What a minibinder needs to hold a RusA-family endonuclease

One arginine stands out on this target's surface. It sits on a helix, and the starting binder surrounds it with negative charge, reaching it from two strands and a loop. The target is a RusA family crossover junction endodeoxyribonuclease from Methylobacterium; enzymes of this family cut the four-way DNA junctions formed during recombination. The binder is a minibinder of 66 residues. Nothing here was measured: the structures and the binding outcomes are all computed predictions.

Target sequence: MTLASLIVTLPYPPSANRMWRHVGKKVLRSAEYERWRAACTSIIQAETRGRGFDGPYAMALAIGRPDRRRRDIDNLIKPVGDALVLAGAVADDSDCQHIEAGWASDVVGVRVRLLETTRIQPSTTAARSGCAGDGEAAASASPELAA
Starting binder sequence: PYRFIVIDPGDKKREVEASDRDAKLREIMAKYGYSLSDFKTQKAENYTMYKVKDPDDPDSLEIYIQ

Predicted starting complex, target first:
Amino acid sequence: MTLASLIVTLPYPPSANRMWRHVGKKVLRSAEYERWRAACTSIIQAETRGRGFDGPYAMALAIGRPDRRRRDIDNLIKPVGDALVLAGAVADDSDCQHIEAGWASDVVGVRVRLLETTRIQPSTTAARSGCAGDGEAAASASPELAA
Amino acid sequence: PYRFIVIDPGDKKREVEASDRDAKLREIMAKYGYSLSDFKTQKAENYTMYKVKDPDDPDSLEIYIQ
Repeated sequence: MTLASLIVTLPYPPSANRMWRHVGKKVLRSAEYERWRAACTSIIQAETRGRGFDGPYAMALAIGRPDRRRRDIDNLIKPVGDALVLAGAVADDSDCQHIEAGWASDVVGVRVRLLETTRIQPSTTAARSGCAGDGEAAASASPELAA
Repeated sequence: PYRFIVIDPGDKKREVEASDRDAKLREIMAKYGYSLSDFKTQKAENYTMYKVKDPDDPDSLEIYIQ
């Protein structure tokens, strides 16, 4: 079963330096991070009810500041993406085509909005090939927008 | 009915439903000897979170109510 859109608010994740602990030579998720992931899984699955995106999607985060400390907004992107995969809301985080993130004064936690989208393809134009770029190529060049 | 996501000490997650929100919340807290004043509370768009105020015990009771 598939989704075309999803909105869900998650608790704010632990800071990056509190996600991991070292036990001898092992690097393990901290108890705080594991508990956050467990809560996120249940919260997401209540909204998806076993459905998910099975292809390309876009993700937008509206993030409530938990305090007045300086914080790197991009540190939230990976934990949120991982929680979405873990909960089955998306098949693979490599299917994400677009990410927006912003602080929002009216949000407690992290509001996640997902939308179905199309996969961004690599350029098919041989951008390094100058030999096809003579006068004919100039007439067929992609900047038709300028015209 | 209310849906409770309970993360017990020891990181065991369970989910329960109840029609009486406050009675179930008190029951869950009392199982471990807590009262409401032992928790910090955050109300989000789709849940209310209750987390024990002890920042040195990440293995404490957490409750999310939807």

The arginine is the target's Arg35. In the starting model, the binder's Asp11, Asp59 and Glu62 all form salt bridges with it. Close by, the target's helices offer a mostly small and greasy surface: Ala38, Ala39, Ser42, Ile43 and Ala46. The binder's Ile5, Ile7 and Tyr64 pack there, while its Lys13 and Glu15 hydrogen-bond at the edge. On the other side, the binder's loop residues Glu45, Asn46 and Tyr47 meet the target's Thr9, Leu10, Pro11 and Arg111. In every swap below, the residue being changed is the binder's. Each trial starts from the running best, and a swap is carried forward only if it is predicted to improve on it.

Trial 1. Is the Lys13→Ser + Asn46→Leu variant a stronger binder than the running best, here the starting design?
Result: No, it is predicted to be far weaker, and the starting design stays. Lys13, on the second strand, hydrogen-bonds to the target's Ser42 and to the backbone of its Ala38. Asn46, in a loop, hydrogen-bonds to the target's Thr9. The variant's pose is too uncertain to read new contacts from. A likely reason is that serine is short and uncharged and leucine cannot hydrogen-bond through its side chain, but the two swaps cannot be separated.

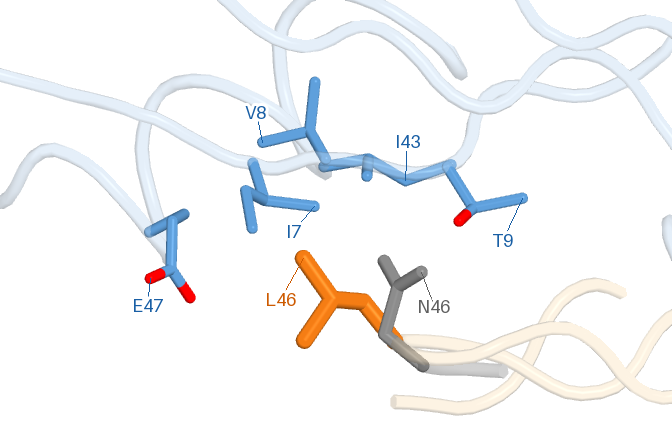
Close-up of Asn46→Leu, with the old side chain in gray, the new one in orange and the target's Ile7, Val8, Thr9, Ile43 and Glu47 in blue. Throughout, dashed lines are the polar contacts of just the one model drawn; the text goes by what most predictions agree on, which may be fewer bonds.

Trial 2. Tell me whether Arg14→Tyr leaves the binder binding the target better or worse than the running best.
Result: Neither; predicted binding looks about equal, so the swap is not kept. Residue 14 is on the second strand, and neither the arginine nor the tyrosine makes a lasting contact with the target. The flat outcome probably reflects that distance.

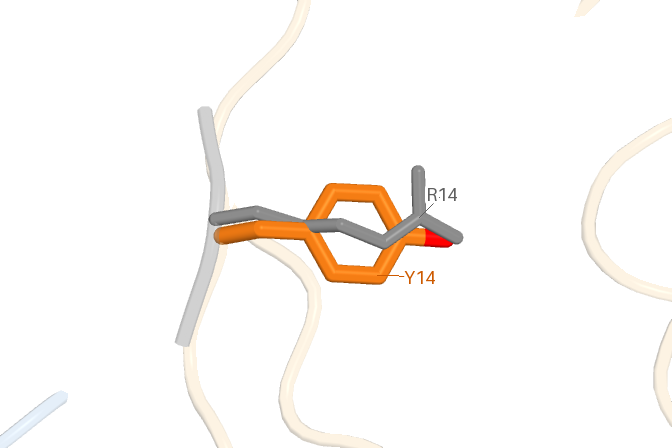
Close-up of Arg14→Tyr, where no target residue is close enough to be drawn.

Trial 3. I only have budget for variants that improve binding. Does Gln66→Leu qualify?
Result: It qualifies; predicted binding goes up, and Leu66 joins the running best. This is the binder's last residue, at the end of the fifth strand. Both side chains only graze the target's Ile43 and Ala46, and the backbone hydrogen bond from the binder's Ser60 to the target's Arg35 disappears. Nonpolar leucine presumably suits these greasy neighbors better than polar glutamine, though the contacts themselves hardly show a gain.

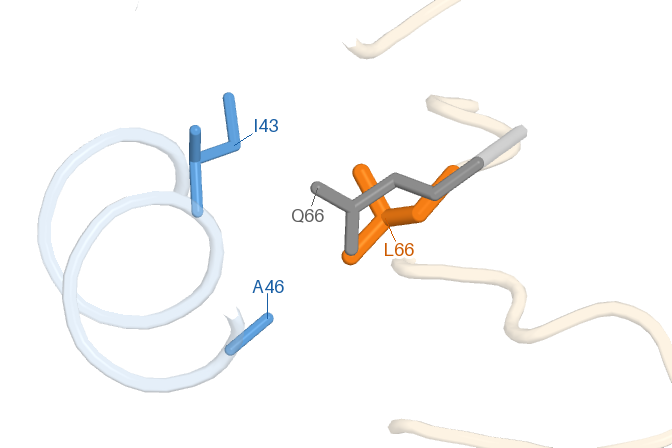
Close-up of Gln66→Leu, with the target's Ile43 and Ala46 drawn.

Trial 4. Categorise Ile5→Glu + Glu62→Tyr + Leu66→Val: affinity-enhancing, affinity-reducing, or affinity-neutral.
Result: Affinity-reducing, by a large predicted margin; the running best is unchanged. Ile5, on the first strand, packs against the target's Ser42 and Ile43, and Glu62, on the fifth, forms a salt bridge with its Arg35. No trustworthy pose shows what replaces those contacts. The trio puts a charge beside greasy Ile43 and takes one away from Arg35, either of which could plausibly hurt, but the blame cannot be divided.

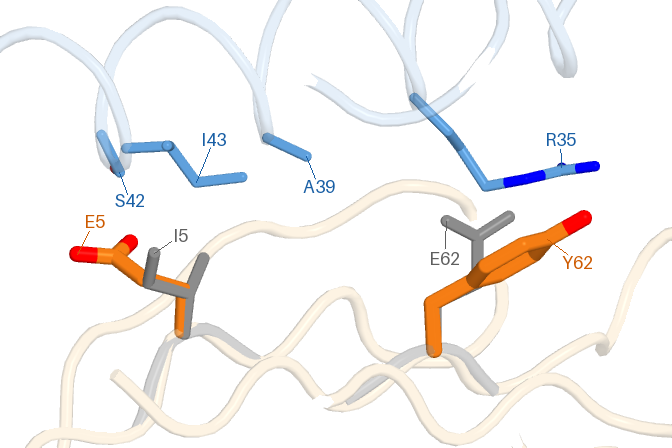
Close-up of Ile5→Glu and Glu62→Tyr, the variant laid onto the earlier design's pose, with the target's Arg35, Ala39, Ser42 and Ile43 drawn.

Trial 5. Is the Val16→Phe + Glu45→Asp + Met49→Gln variant a stronger binder than the running best?
Result: Yes, it is predicted to be stronger, and all three swaps are carried forward. In the loop, Asp45 keeps what Glu45 had: a hydrogen bond to the target's Thr9 and a salt bridge with its Arg111. Phe16, on the second strand, has no steady contact with the target, as was true of the valine. Gln49, on the fourth strand, now just grazes the target's Pro11. These contacts do not explain the gain, and no single swap can claim it.

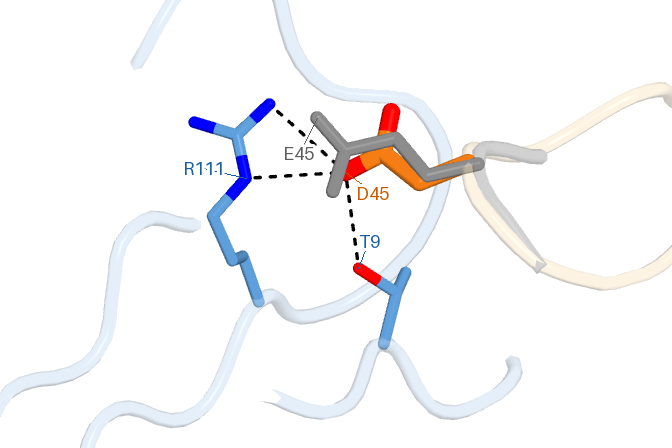
Close-up of Glu45→Asp, with the target's Thr9 and Arg111 drawn.

Trial 6. Tell me whether Asn46→Val + Asp57→Glu + Glu62→Val leaves the binder binding the target better or worse than the running best.
Result: Worse, and by a wide predicted margin, so none is kept. Val46 gives up the hydrogen bond to the backbone of the target's Thr9 and leans on its Glu47 instead. Val62 loses the salt bridge with the target's Arg35, and residue 57, in a loop, loses a faint touch on the same arginine. New packing by the binder's Arg3 and Lys13 does not make up for this. Valine can supply neither the charge nor the side-chain hydrogen bond, a probable cause shared between two positions.

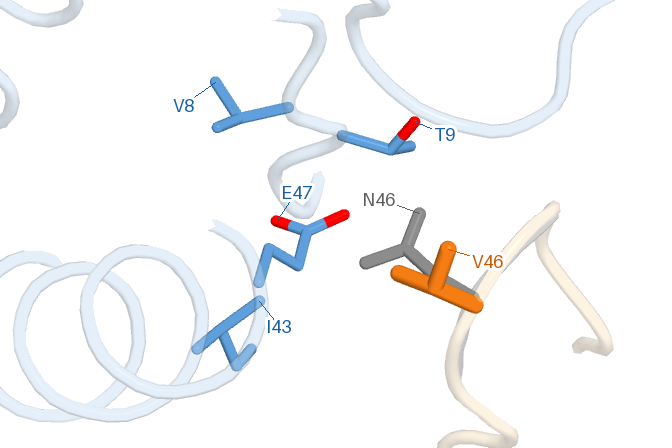
Close-up of Asn46→Val, with the target's Val8, Thr9, Ile43 and Glu47 drawn.

Trial 7. I only have budget for variants that improve binding. Does Asp45→Leu qualify?
Result: It doesn't; predicted binding goes down, and Asp45 stays. The aspartate's hydrogen bond to the target's Thr9 and salt bridge with its Arg111 shrink to a light touch on both. The neighboring Asn46 gains a hydrogen bond to Thr9, which evidently is not enough. The swap is made alone, so the inference is fairly direct: a greasy side chain cannot pair with Arg111's charge.

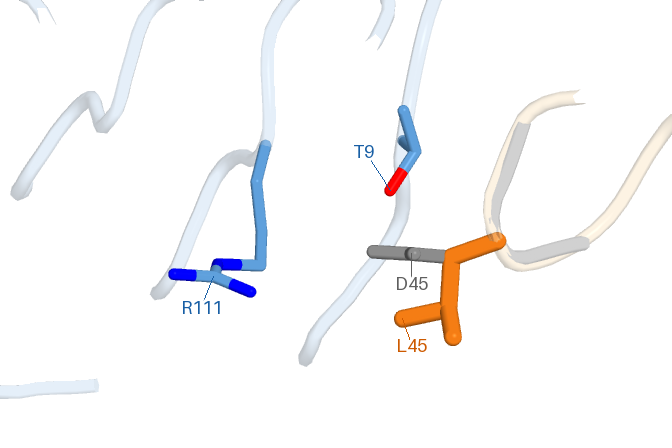
Close-up of Asp45→Leu, with the target's Thr9 and Arg111 drawn.

Trial 8. Categorise Glu15→Arg: affinity-enhancing, affinity-reducing, or affinity-neutral.
Result: Affinity-reducing, with a large predicted loss; Glu15 remains. On the second strand, Glu15 hydrogen-bonds to the target's Ser42 and packs on it. Arg15 only skims Ser42 and Gln45 of the target. The binder's Lys13 also loses its hydrogen bond to the backbone of the target's Ala38, while Ile7 gains packing on that alanine. Reversing the charge probably disturbs this polar edge of the site.

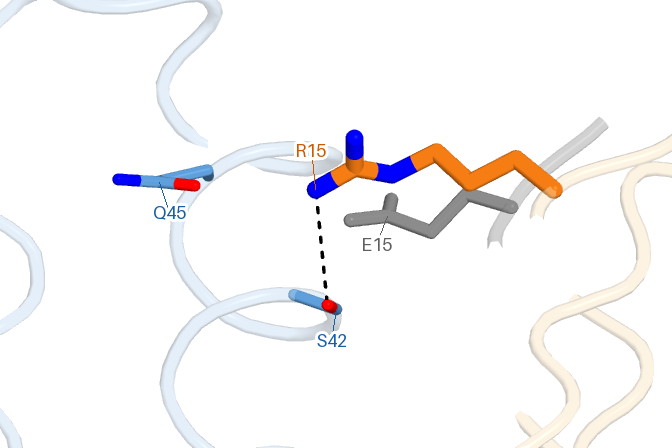
Close-up of Glu15→Arg, with the target's Ser42 and Gln45 drawn.

Trial 9. Is the Lys13→Val + Ala44→Val variant a stronger binder than the running best?
Result: No, the prediction is far weaker, and neither swap is kept. Val13 drops both of the lysine's hydrogen bonds, to the target's Ser42 and to the backbone of its Ala38, and merely skims those residues. In the loop, Val44 adds packing on the target's Thr9 while keeping that on Val108, but the binder's Tyr47 loses its own packing on Thr9. The missing polar end of lysine is a plausible cause, though the second swap clouds it.

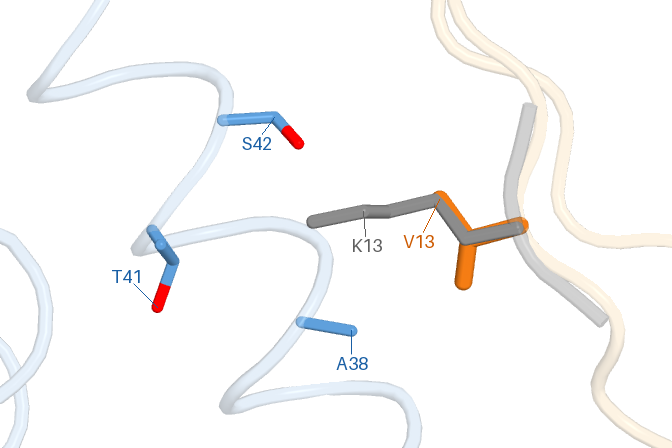
Close-up of Lys13→Val, with the target's Ala38, Thr41 and Ser42 drawn.

Trial 10. Tell me whether Lys43→Leu leaves the binder binding the target better or worse than the running best.
Result: Worse, by a large predicted margin, so Lys43 stays. This residue, on the third strand, has only a glancing contact with the target's Val108, and leucine has no steady contact at all. So small a change at the interface does not account for so large a drop, and the cause remains open.

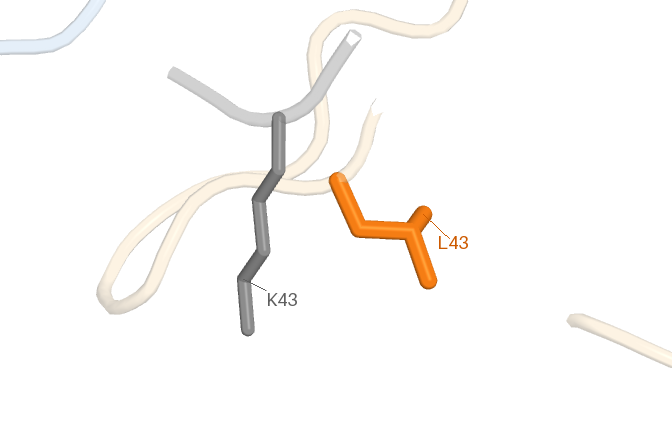
Close-up of Lys43→Leu, the old binder laid onto the new pose, where no target residue is close enough to be drawn.

Trial 11. I only have budget for variants that improve binding. Does Leu66→Tyr qualify?
Result: It doesn't; predicted binding goes down sharply, and Leu66 is retained. Tyr66 still only grazes the target's Ile43 and Ala46. The damage shows elsewhere: the binder's Ile5 stops packing on Ile43, Ala44 stops packing on Val108, and Asn46 loses its hydrogen bond to the backbone of Thr9. New hydrogen bonds from Lys13 to the target's Thr41 and from Tyr47 to the backbone of Thr9 do not compensate. Tyrosine's extra bulk may be shifting the binder.

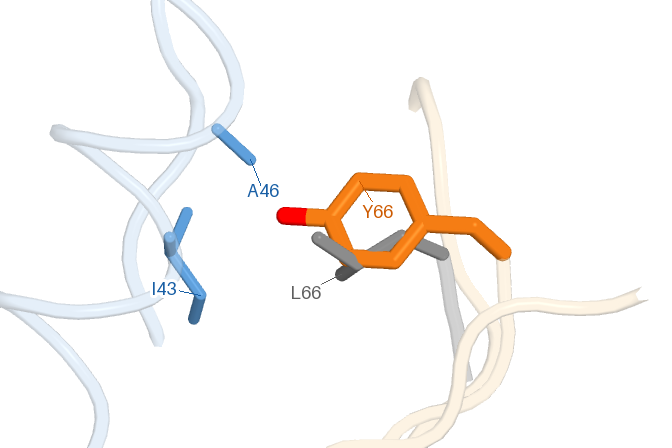
Close-up of Leu66→Tyr, with the target's Ile43 and Ala46 drawn.

Trial 12. Categorise Ile5→Val + Tyr64→Ile: affinity-enhancing, affinity-reducing, or affinity-neutral.
Result: Affinity-reducing, according to the prediction; the running best stands. Val5 still packs on the target's Ser42 but no longer on Ile43. On the fifth strand, Ile64 keeps the tyrosine's packing on Ala39 and Ile43 but loses Pro11. Leu66 now packs on Ile43, and Ile7 gains a backbone hydrogen bond to Arg35. Both new side chains are smaller, so they probably cover less of the target's greasy surface.

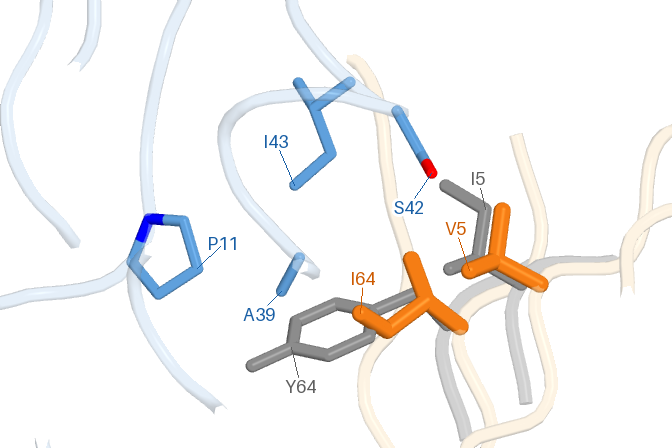
Close-up of Tyr64→Ile and Ile5→Val, with the target's Pro11, Ala39, Ser42 and Ile43 drawn.

Trial 13. Is the Ile5→His + Ile7→Tyr + Glu15→Tyr variant a stronger binder than the running best?
Result: No, it is predicted to be far weaker, and nothing is carried forward. His5 gains a hydrogen bond to the target's Ser42 but loses Ile43. Tyr7, on the first strand, hydrogen-bonds to the backbone of the target's Ala39 and still packs on Arg35. Tyr15 only brushes Ser42, and Lys13 loses both its hydrogen bonds. More polar or bulkier groups on two strands seem to upset the neighbors, but three swaps at once hide the main culprit.

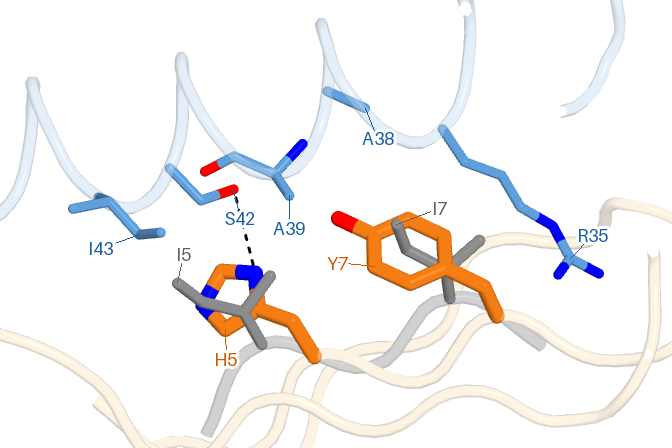
Close-up of Ile7→Tyr and Ile5→His, with the target's Arg35, Ala38, Ala39, Ser42 and Ile43 drawn.

Trial 14. Tell me whether Arg3→Pro + Asp11→Gln + Glu15→Phe leaves the binder binding the target better or worse than the running best.
Result: Worse, the prediction says, so all three are dropped. On the second strand, Asp11 forms a salt bridge with the target's Arg35; Gln11 only skims Ala31, Glu34 and Arg35. Phe15 loses the glutamate's contacts with Ser42, and Pro3, on the first strand, loses a faint touch on Ala46. Glutamine and phenylalanine carry no charge, which may weaken both spots, though no one swap can be singled out.

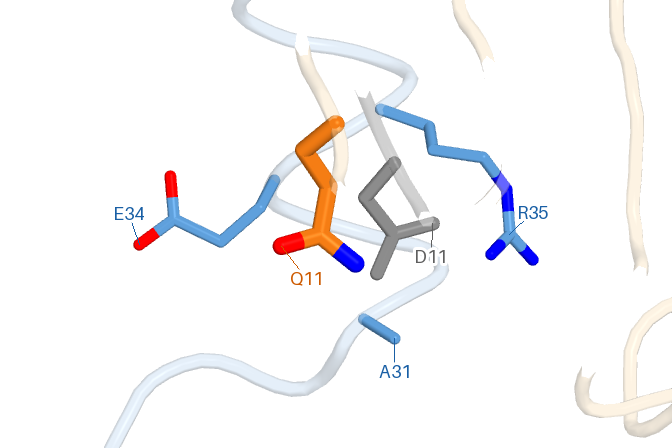
Close-up of Asp11→Gln, with the target's Ala31, Glu34 and Arg35 drawn.

Trial 15. I only have budget for variants that improve binding. Does Asp11→Asn + Asp56→Lys qualify?
Result: It qualifies; predicted binding goes up, and both swaps enter the running best. Asn11 gives up the salt bridge with the target's Arg35 but hydrogen-bonds to it, still packs on it, and adds a hydrogen bond to the backbone of Ala31. Lys56, in a loop, has no steady contact with the target, like the aspartate before it. The new hydrogen bonds may outweigh the lost charge pair, especially as Glu62 still serves Arg35, but a share for Lys56 cannot be excluded.

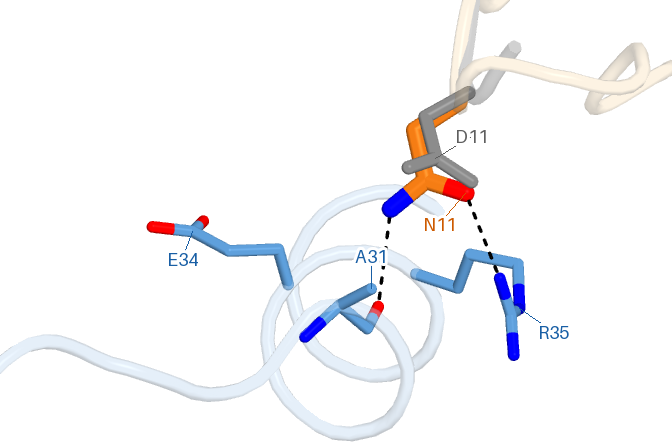
Close-up of Asp11→Asn, with the target's Ala31, Glu34 and Arg35 drawn.

Trial 16. Categorise Ile5→Val + Tyr47→Phe + Leu66→Met: affinity-enhancing, affinity-reducing, or affinity-neutral.
Result: Affinity-neutral, as predicted, so the running best is left alone. Val5 again loses Ile43. Phe47, in the loop, keeps all the tyrosine's packing on the target's Thr9, Leu10, Pro11 and Ile43 but not its hydrogen bond to the backbone of Leu10. Met66 keeps Ile43 and adds Ala46. Small losses and a small gain may cancel out here, since all three swaps preserve a largely nonpolar surface.

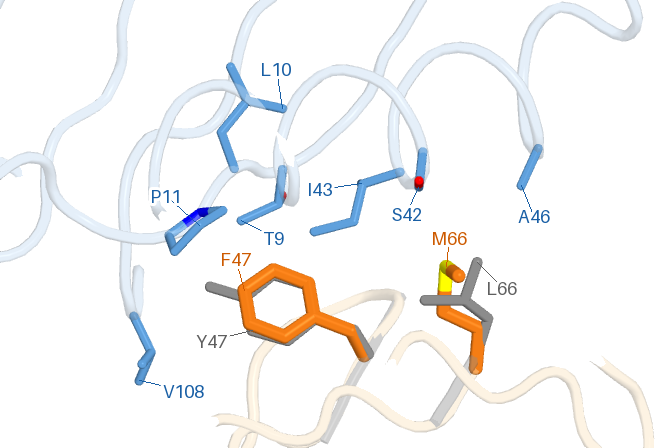
Close-up of Tyr47→Phe and Leu66→Met, with the target's Thr9, Leu10, Pro11, Ser42, Ile43, Ala46 and Val108 drawn.

Trial 17. Is the Lys13→Tyr variant a stronger binder than the running best?
Result: No, far weaker by prediction, and Lys13 stays. Tyr13 still packs on the target's Ala38 and hydrogen-bonds to Ser42, but the hydrogen bond to Ala38's backbone is gone. Nearby, Ile5 loses Ile43, Ile7 loses Ala39, and Asn11 loses its hydrogen bond to the backbone of Ala31. A rigid, bulky ring in place of a slim, charged chain probably disturbs the surrounding contacts.

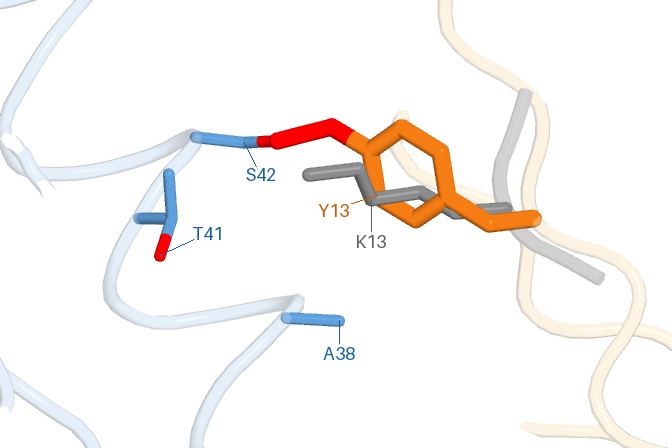
Close-up of Lys13→Tyr, with the target's Ala38, Thr41 and Ser42 drawn.

Trial 18. Tell me whether Ile5→Trp + Glu62→Gln leaves the binder binding the target better or worse than the running best.
Result: Worse, with a large predicted drop; neither swap is kept. Trp5 packs on the target's Ser42 and Ala46 instead of Ser42 and Ile43. Gln62 only brushes Arg35, where the glutamate had a salt bridge. Asn11 and Lys13 lose their hydrogen bonds to the backbones of Ala31 and Ala38, and the binder's Asp59, though it gains a backbone hydrogen bond to Arg35, now sits near the like-charged Glu32 of the target. Excess bulk and missing charge are both reasonable suspects.

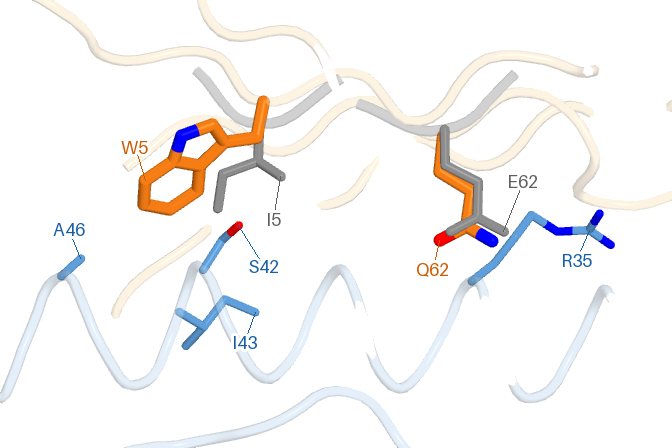
Close-up of Ile5→Trp and Glu62→Gln, with the target's Arg35, Ser42, Ile43 and Ala46 drawn.

Trial 19. I only have budget for variants that improve binding. Does Asn46→Leu + Gln49→Met qualify?
Result: It doesn't; predicted binding goes down by a large margin, and the running best holds. Leu46 loses the hydrogen bond to the backbone of the target's Thr9 and packs on Glu47 instead. Asp45 loses its hydrogen bond to Thr9 as well, and Met49 no longer grazes Pro11. Extra packing by Lys13 on Ser42 and by Ser60 on Arg35 does not rescue it. Leucine's lack of a polar group is the likeliest problem, with some doubt because Met49 came along.

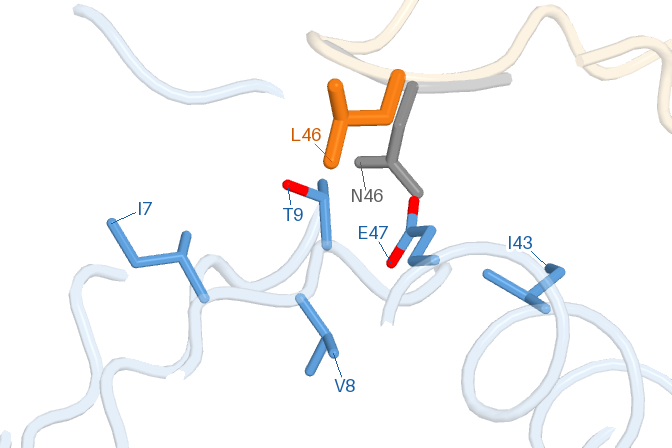
Close-up of Asn46→Leu, with the target's Ile7, Val8, Thr9, Ile43 and Glu47 drawn.

The overall best is therefore the design that emerged from trial 15. It carries Asp11→Asn, Val16→Phe, Glu45→Asp, Met49→Gln, Asp56→Lys and Gln66→Leu, and is predicted to bind far better than the starting design.

Best design sequence: PYRFIVIDPGNKKREFEASDRDAKLREIMAKYGYSLSDFKTQKADNYTQYKVKDPKDPDSLEIYIL

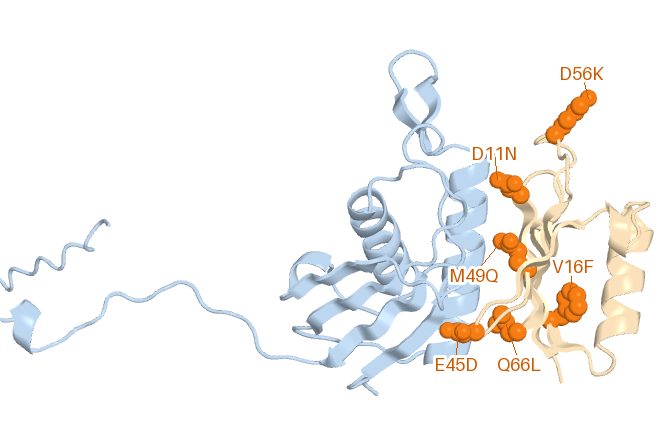
The whole final complex, with the target in pale blue, the binder in pale orange and the side chains that differ from the start as orange spheres.

What does this target want from a binder? The predictions favor a greasy center with well-placed polar groups around it. At the center, position 5 favors isoleucine: valine appears in one weaker and one equal variant, while glutamate, histidine and tryptophan appear only in much weaker combinations. Position 66 favors a nonpolar side chain of moderate size. Leucine alone improves on glutamine, tyrosine alone is much worse, and methionine is tolerated in a neutral trio. Positions 47 and 64 carry aromatic rings that pack well, although neither was tested alone.

Around that center, position 13 favors lysine, since tyrosine alone costs a great deal and serine and valine fail in company. Position 15 favors glutamate over arginine, and position 45 needs an acid to face the target's Arg111. Position 46 favors asparagine for Thr9; leucine and valine accompany large losses every time, though never alone. Position 62 favors glutamate for Arg35, with the same caution about combined swaps. At position 11, asparagine looks better than aspartate, while the longer glutamine does not reproduce its hydrogen bonds.

The predictions advise against greasy replacements where the target offers Arg35, Arg111 or Thr9, and against charge or excess bulk beside Ile43. They also urge some humility: Lys43 matters for reasons its contacts do not reveal, and the gain that came with Phe16, Asp45 and Gln49 remains unexplained.